User: My target is an SseB N-terminal domain-containing protein from Streptomycetaceae, and my binder is a nanobody.

Target sequence: MQYTGVGDALTLLAEFRAGLVLVPQISPGGPVWTGDQGGVRWIYAFTDEAELVSFATARAHQGGVLDYLTVYGARLLDVGVPAVGVPAGVALNVAGSMPMLFPPVRGIVPDAAAVDGR

Starting nanobody: QVQLVESGGGLVQAGGSLRLSCAASGYTSSISDYGWFRQAPGKEREGVAAMFTDAGGTLYADSVKGRFTISRDKGKNTVYLQMDSLKPEDTATYYCAAALSSQSNSYFDQWGQGTQVTVSS

Predicted complex (target, then binder):
Amino acid sequence: MQYTGVGDALTLLAEFRAGLVLVPQISPGGPVWTGDQGGVRWIYAFTDEAELVSFATARAHQGGVLDYLTVYGARLLDVGVPAVGVPAGVALNVAGSMPMLFPPVRGIVPDAAAVDGR
Amino acid sequence: QVQLVESGGGLVQAGGSLRLSCAASGYTSSISDYGWFRQAPGKEREGVAAMFTDAGGTLYADSVKGRFTISRDKGKNTVYLQMDSLKPEDTATYYCAAALSSQSNSYFDQWGQGTQVTVSS
């Protein structure tokens, strides 16, 4: 049996989809934070408040950054990503020790939102 | 079963405003999320806005951010897209979509028929 990185990614994806994450908002009930990196729009997500606070501190943001919603990771991939209108993914815990990216590829995001050359 | 019907499209001058409505009927308690999409002639359909109905958050495409607002009427099964400062590039057929609470890879599986928005210069 040959080990591949794809198997690890699918396990992490399944765990992400089933878990609740915090998604920072610009204002209560309003738009969520996103950022651009490498031609992809990233929706920021965090496994807990400590990870969110680390992100807010690293970006030198104040007050309003602590507004957030809580959703299953699946909802970010299946609802959030398609709505952005450009290639998009989810960036998890980006200011922490174990950051993770869920890019706009088939098998991670809905096929209509994927940009891999299939 | 869920049905979505859009209304409120039309012809408007650049800089003007329109408000689209999406009335949901049928088994609407199963709807977890709403989205607005659009498709211009010769282009792929693209996302415009989404709302996480139970969690209360929103997302917008960059091209409409600050100009368009998705909202929902509490007590009615109606979601809106307020479109302000319209530009000719906003000309498209606009579709309402709903995600049901069941698991699916293609979870935006309830779609309206679309309403035309035409923005003249």
């Amino acid at each position: 049996m040959q080990y591949t990185g794809v198997g690890d990614a699918l396990t992490l994806l399944a765990e992400f989809r089933a878990g609740l994450v915090l998604v920072p908002q610009i204002s209560p009930g309003g738009p969520v934070w996103t950022g651009d990196q490498g031609g992809v729009r990233w929706i920021y997500a965090f496994t807990d408040e400590a990870e969110l606070v680390s992100f807010a501190t690293a970006r030198a943001h104040q007050g309003g950054v602590l507004d957030y919603l809580t959703v299953y990771g699946a909802r970010l991939l299946d609802v959030g990503v398609p709505a952005v209108g450009v290639p998009a993914g989810v960036a998890l815990n980006v200011a922490g020790s174990m950051p993770m990216l869920f890019p706009p590829v088939r098998g991670i995001v809905p096929d209509a939102a994927a940009v891999d050359g299939r | 079963q869920v049905q979505l019907v859009e209304s409120g499209g039309g012809l408007v001058q650049a800089g003007g405003s329109l408000r689209l409505s999406c009335a949901a009927s049928g088994y609407t308690s199963s709807i977890s999320d709403y989205g607005w999409f659009r498709q211009a002639p010769g282009k792929e359909r693209e996302g415009v806005a989404a709302m996480f109905t139970d969690a209360g958050g929103t997302l917008y495409a960059d091209s409409v951010k600050g100009r368009f607002t998705i909202s929902r009427d509490k007590g009615k099964n109606t979601v809106y897209l307020q479109m302000d400062s319209l530009k000719p590039e906003d000309t498209a057929t606009y579709y309402c979509a709903a995600a049901l609470s069941s698991q699916s890879n293609s979870y935006f599986d309830q779609w309206g028929q679309g309403t035309q928005v035409t923005v003249s210069s």

How does this design sit on the target?

Advisor: All structures and binding outcomes here come from computation, not experiment. Numbering runs sequentially along each chain, without an antibody scheme.

The nanobody gathers around the target's helical stretch from Arg75 to Pro82. Its Asp33 and Asp54 form salt bridges with Arg75, while Asp33, Phe52 and Phe108 touch Val79. Binder Thr58 pairs backbone to backbone with target Gly30 and Val32. From the framework, Phe37 meets target Pro82, Tyr60 meets Pro31, and Asp62 pairs with Arg41.

User: What does F52W do in CDR2?

Advisor: It is predicted to improve binding greatly and becomes the current lead. Phe52 lay against target Arg75 and Val79. Trp52 reaches Val32, Leu69, Val71, Leu76, Val79 and Gly80, and hydrogen-bonds to the Arg75 backbone. The larger ring probably fills a hydrophobic pocket while anchoring its NH. Binder Gly56 and Leu59 also gain contacts.

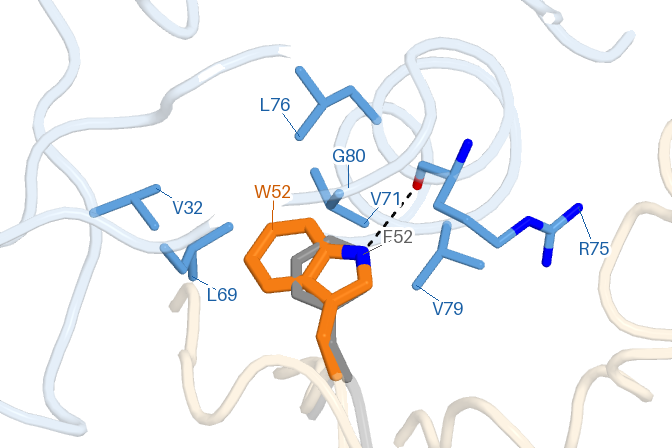
F52W, with the old side chain gray, the new one orange and target residues blue, including Val32, Leu69, Arg75 and Val79. In every panel, a dashed line is a polar contact in that particular model; the text goes by what most predictions agree on, which may be fewer bonds.

User: And L59Y, in the same loop?

Advisor: Computed binding goes down sharply. Leu59 nestles among target Val32, Ile43, Gly80, Ala83 and Val84, whereas the variant has no reliable pose. Tyrosine may be too bulky or polar for that patch.

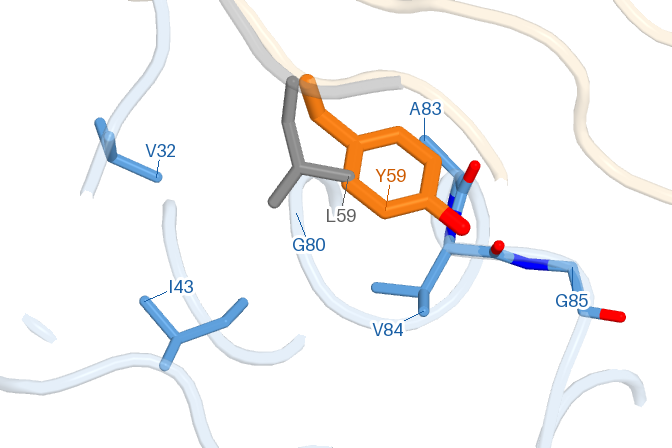
L59Y laid onto the earlier pose, near target Val32, Ile43 and Val84.

User: What about S104D in CDR3?

Advisor: The predicted effect is neutral, so Ser104 stays. Its backbone hydrogen bond to target Arg17 gives way to a glancing contact, and binder Asn105 loses its bond to Arg17 too. Both seem dispensable.

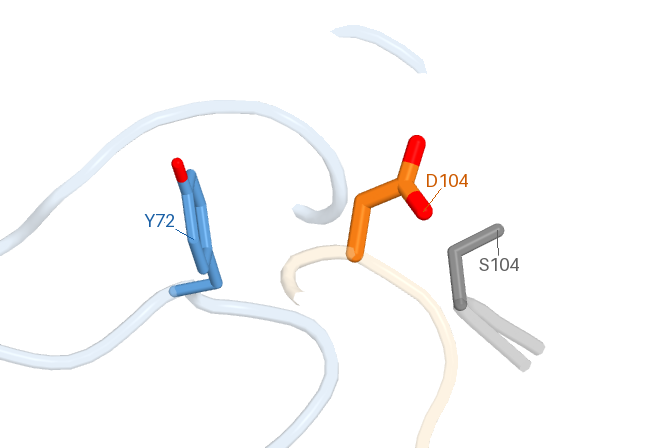
S104D with target Tyr72.

User: Next door, N105S?

Advisor: This variant scores far below the current lead. Ser105 makes no lasting contact where Asn105 bonded to target Arg17. Binder Trp52 also loses target Val32 and Gly56 loses Gln25, though Thr58 gains a bond to Gly30. Since S104D shed the Arg17 bond harmlessly, the wider shift may matter more.

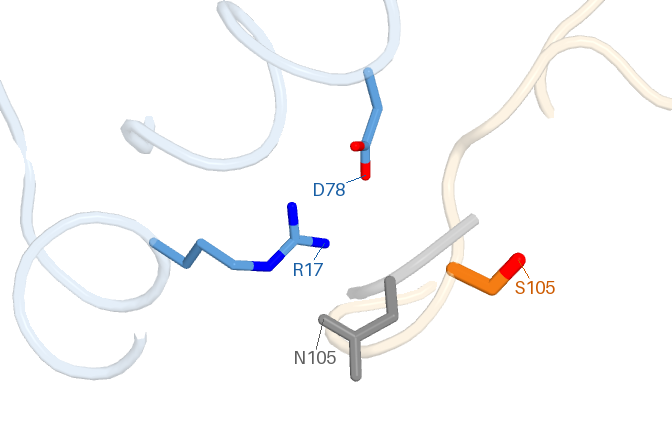
N105S with target Arg17 and Asp78.

User: How does G57N fare in CDR2?

Advisor: It is expected to reduce affinity greatly. Gly57 just brushes target Gln25, Gly29, Gly30 and Leu69, and with asparagine no dependable pose emerges. The loop may need glycine's small size or backbone freedom.

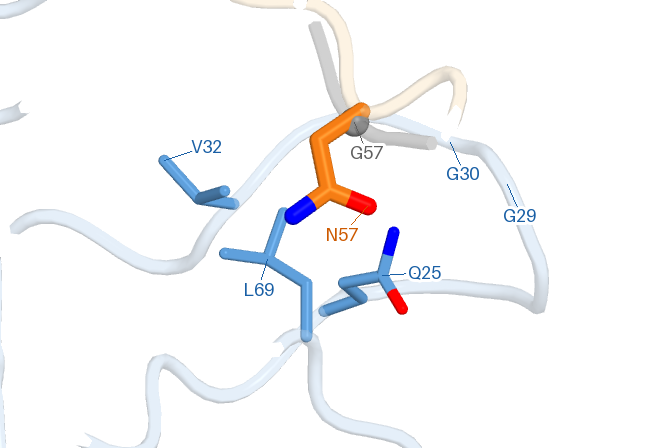
G57N laid onto the earlier pose, near target Gln25, Gly29, Gly30 and Leu69.

User: What happens with D33G in CDR1?

Advisor: The predicted effect is strongly negative, and the placement becomes uncertain. Glycine has no side chain to replace Asp33's salt bridge with target Arg75 or its contact with Val79.

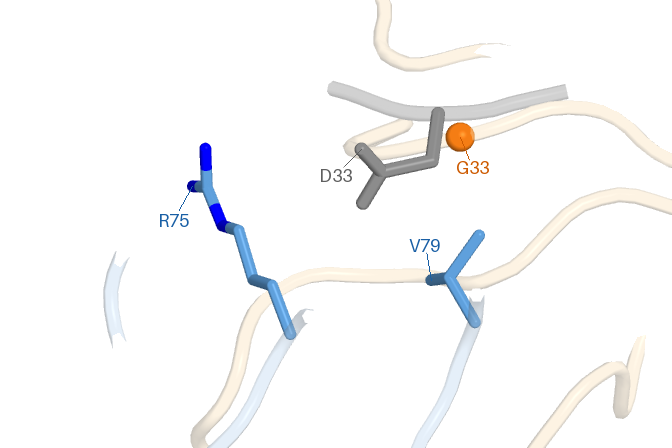
D33G with target Arg75 and Val79.

User: And F108W in CDR3?

Advisor: It is predicted to impair binding severely. Phe108 rests on target Val79, but the tryptophan variant finds no convincing pose. The double ring is perhaps too wide here.

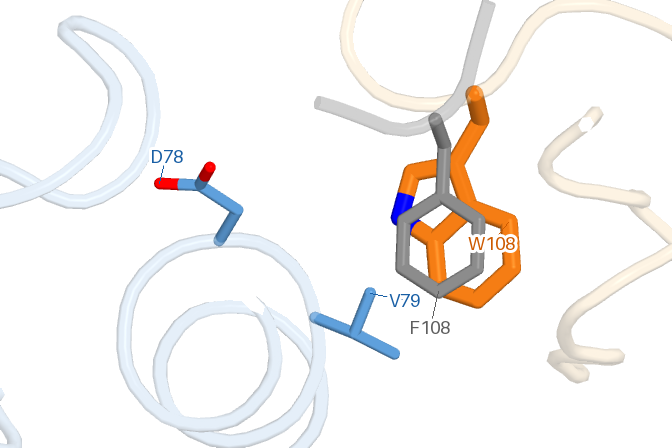
F108W with target Asp78 and Val79.

User: Back in CDR1, D33Y?

Advisor: Computed binding drops steeply, without a trustworthy pose. A ring could in principle cover target Val79, but it cannot form Asp33's salt bridge with Arg75.

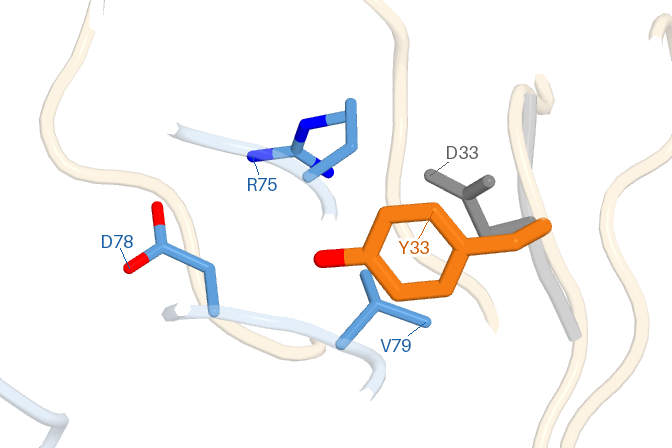
D33Y laid onto the earlier pose, near target Arg75, Asp78 and Val79.

User: What does N105Y give?

Advisor: It scores well below the current lead. Tyr105 only grazes target Arg17, Ala74 and Asp78, replacing the hydrogen bond to Arg17. With both a smaller and a larger residue faring badly, asparagine may support the loop's shape, though the contacts don't establish that.

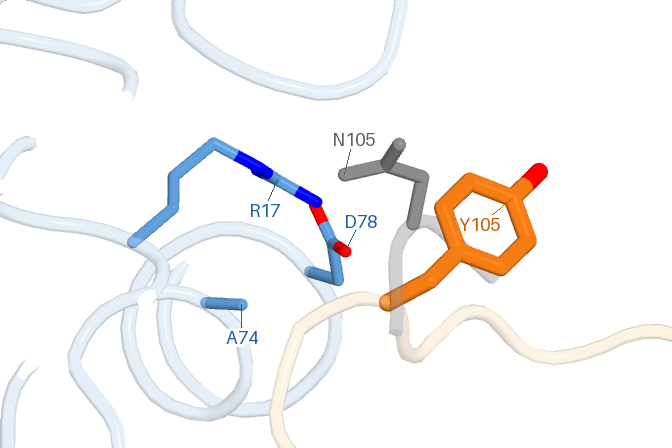
N105Y with target Arg17, Ala74 and Asp78.

User: How about D33N?

Advisor: This change is expected to reduce affinity sharply, and no reliable pose remains. Asparagine keeps roughly aspartate's shape without its charge. Together with the glycine and tyrosine results, that points to the salt bridge with target Arg75 as the key feature.

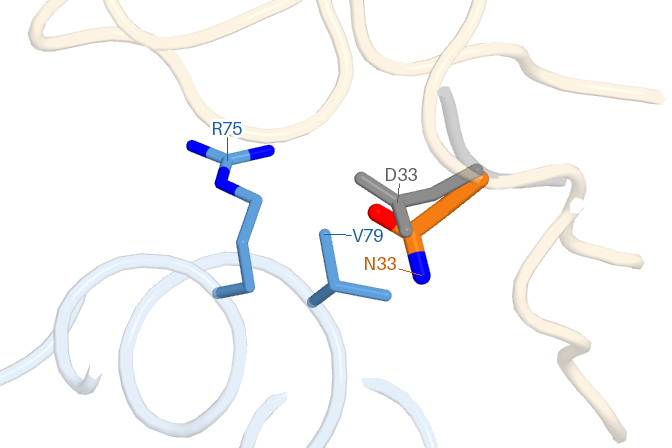
D33N laid onto the earlier pose, near target Arg75 and Val79.

User: And its neighbor, S32Q?

Advisor: Computed binding goes up, making this the current lead. Ser32 hardly reached target Arg75 in the previous lead, while Gln32 lies against it. The longer side chain probably adds useful contact surface.

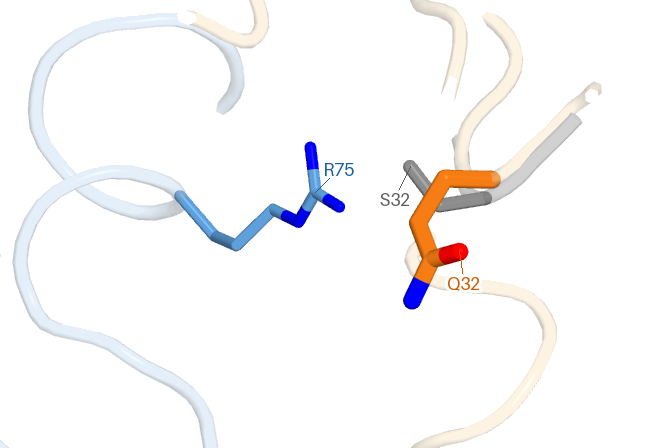
S32Q with target Arg75.

User: What follows from W52Y?

Advisor: The predicted effect is large and negative, with no credible pose. Tyrosine is unlikely to reproduce Trp52's fit in the target pocket or its bond to the Arg75 backbone. Phenylalanine did dock, so burying the hydroxyl may be an added cost.

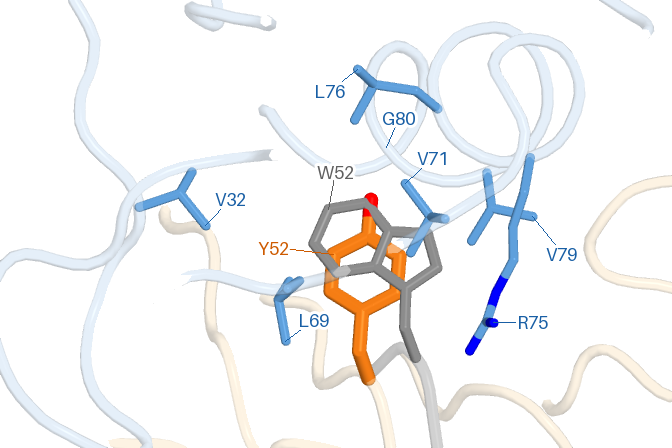
W52Y with target Val32, Val71, Arg75, Leu76 and Val79.

User: And F108Y?

Advisor: It scores level with the current lead and is not kept. Tyr108 retains target Val79, bonds to its backbone and reaches Pro82, while binder Tyr107 trades Asp78 for Pro82. A single ring seems to suit this position, with or without a hydroxyl.

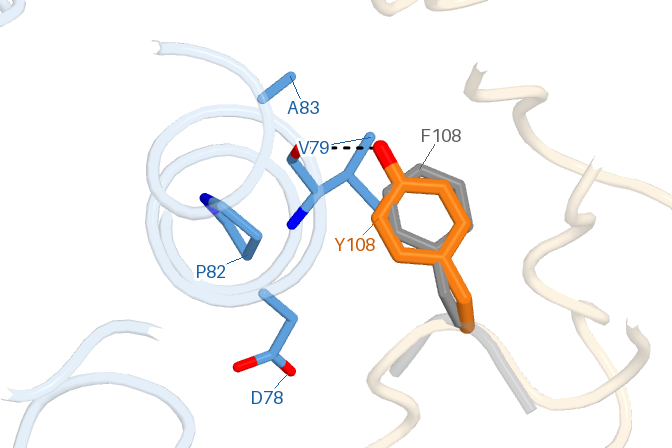
F108Y with target Asp78, Val79, Pro82 and Ala83.

User: What about W52N?

Advisor: It is predicted to impair binding heavily, leaving the pose unresolved. Asparagine can donate a hydrogen bond, but is probably too small and polar to replace tryptophan against target Val32, Val71, Leu76 and Val79.

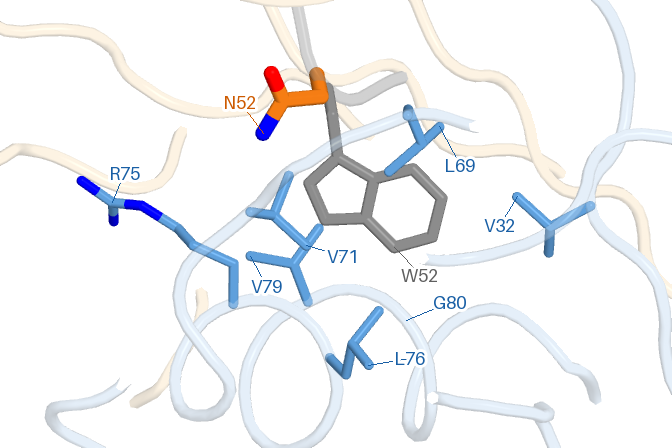
W52N laid onto the earlier pose, near target Val32, Val71, Leu76 and Val79.

User: How does Y107R do in CDR3?

Advisor: It is expected to enhance affinity and becomes the current lead. Both residues contact target Asp78 and Pro110, so the contacts alone don't explain the gain. A positive charge near Asp78 may help, although no salt bridge appears.

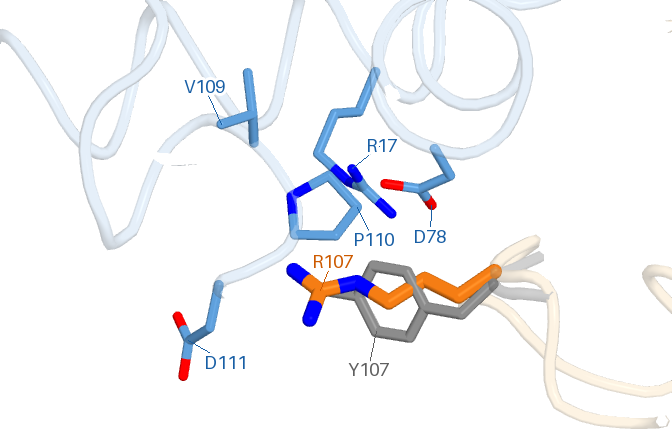
Y107R with target Asp78, Pro110 and Asp111.

User: Then R107K?

Advisor: Computed binding holds steady, and Arg107 stays. Lysine touches the same target residues, Asp78 and Pro110, suggesting that either long, positive side chain serves.

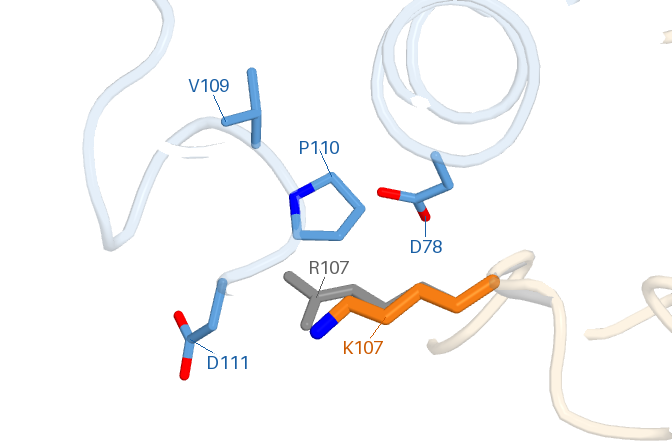
R107K with target Asp78, Pro110 and Asp111.

User: What does G56E do in CDR2?

Advisor: Predicted binding is about the same, so Gly56 remains. The hydrogen bond to target Gln25 survives, as it uses the binder's backbone. Binder Thr58 adds a bond to the Gly30 backbone without evident benefit.

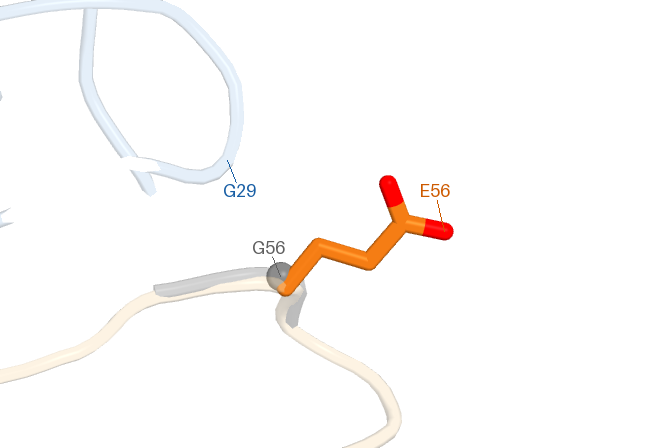
G56E with target Gly29.

User: And L59V?

Advisor: The variant scores alongside the current lead, which keeps Leu59. Valine holds target Val32 and Gly80 but gives up Ile43, Ala83 and Val84. The patch apparently tolerates underfilling better than it tolerates tyrosine.

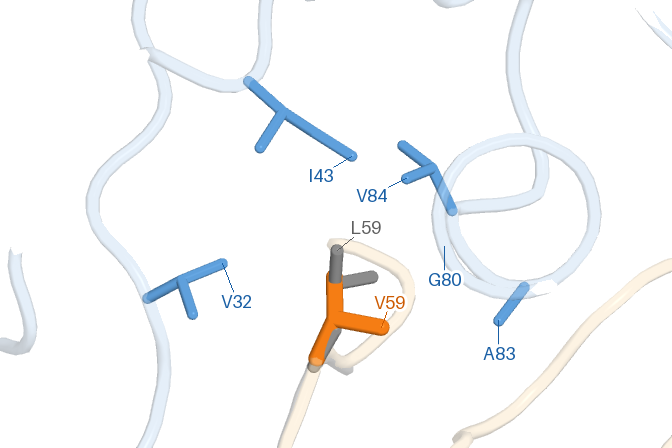
L59V with target Val32, Ile43, Gly80, Ala83 and Val84.

User: What about G56I?

Advisor: The predicted effect is neutral, and the change is not carried forward. The backbone bond to target Gln25 persists. As with glutamate, the side chain seems to matter little.

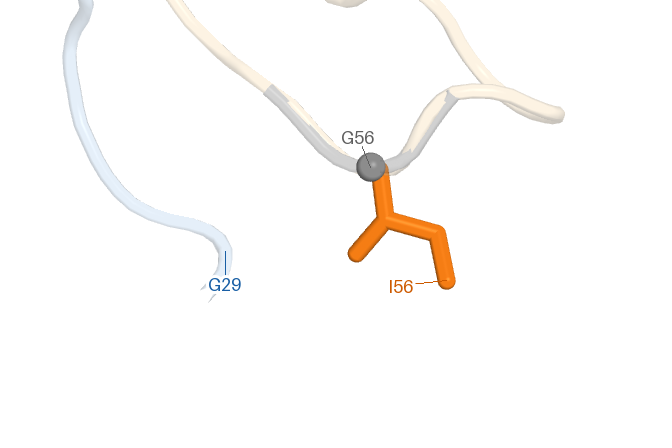
G56I with target Gly29.

User: Which design is best overall?

Advisor: The one carrying S32Q/F52W/Y107R, which scores far above the start and has a confidently predicted interface.

Final nanobody: QVQLVESGGGLVQAGGSLRLSCAASGYTSSIQDYGWFRQAPGKEREGVAAMWTDAGGTLYADSVKGRFTISRDKGKNTVYLQMDSLKPEDTATYYCAAALSSQSNSRFDQWGQGTQVTVSS

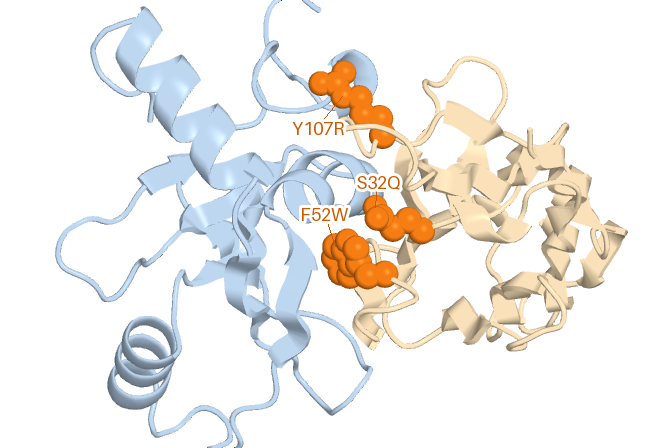
The final complex, with the target pale blue, the binder pale orange and the changed side chains as orange spheres.

User: So what does this target want from a binder?

Advisor: The predictions favor a binder centered on target Arg75 and Val79, with tryptophan at binder position 52 filling the adjoining hydrophobic pocket and aspartate at 33 pairing with Arg75. Around that core, they favor glutamine at 32, arginine or lysine at 107 beside target Asp78, leucine or valine at 59, and phenylalanine or tyrosine at 108. Binder Gly57 and Asn105 are best retained, while 56 and 104 accept the changes tried.

They argue against removing the charge at 33, putting tyrosine or asparagine at 52, and adding bulk with asparagine at 57, tyrosine at 59 or tryptophan at 108.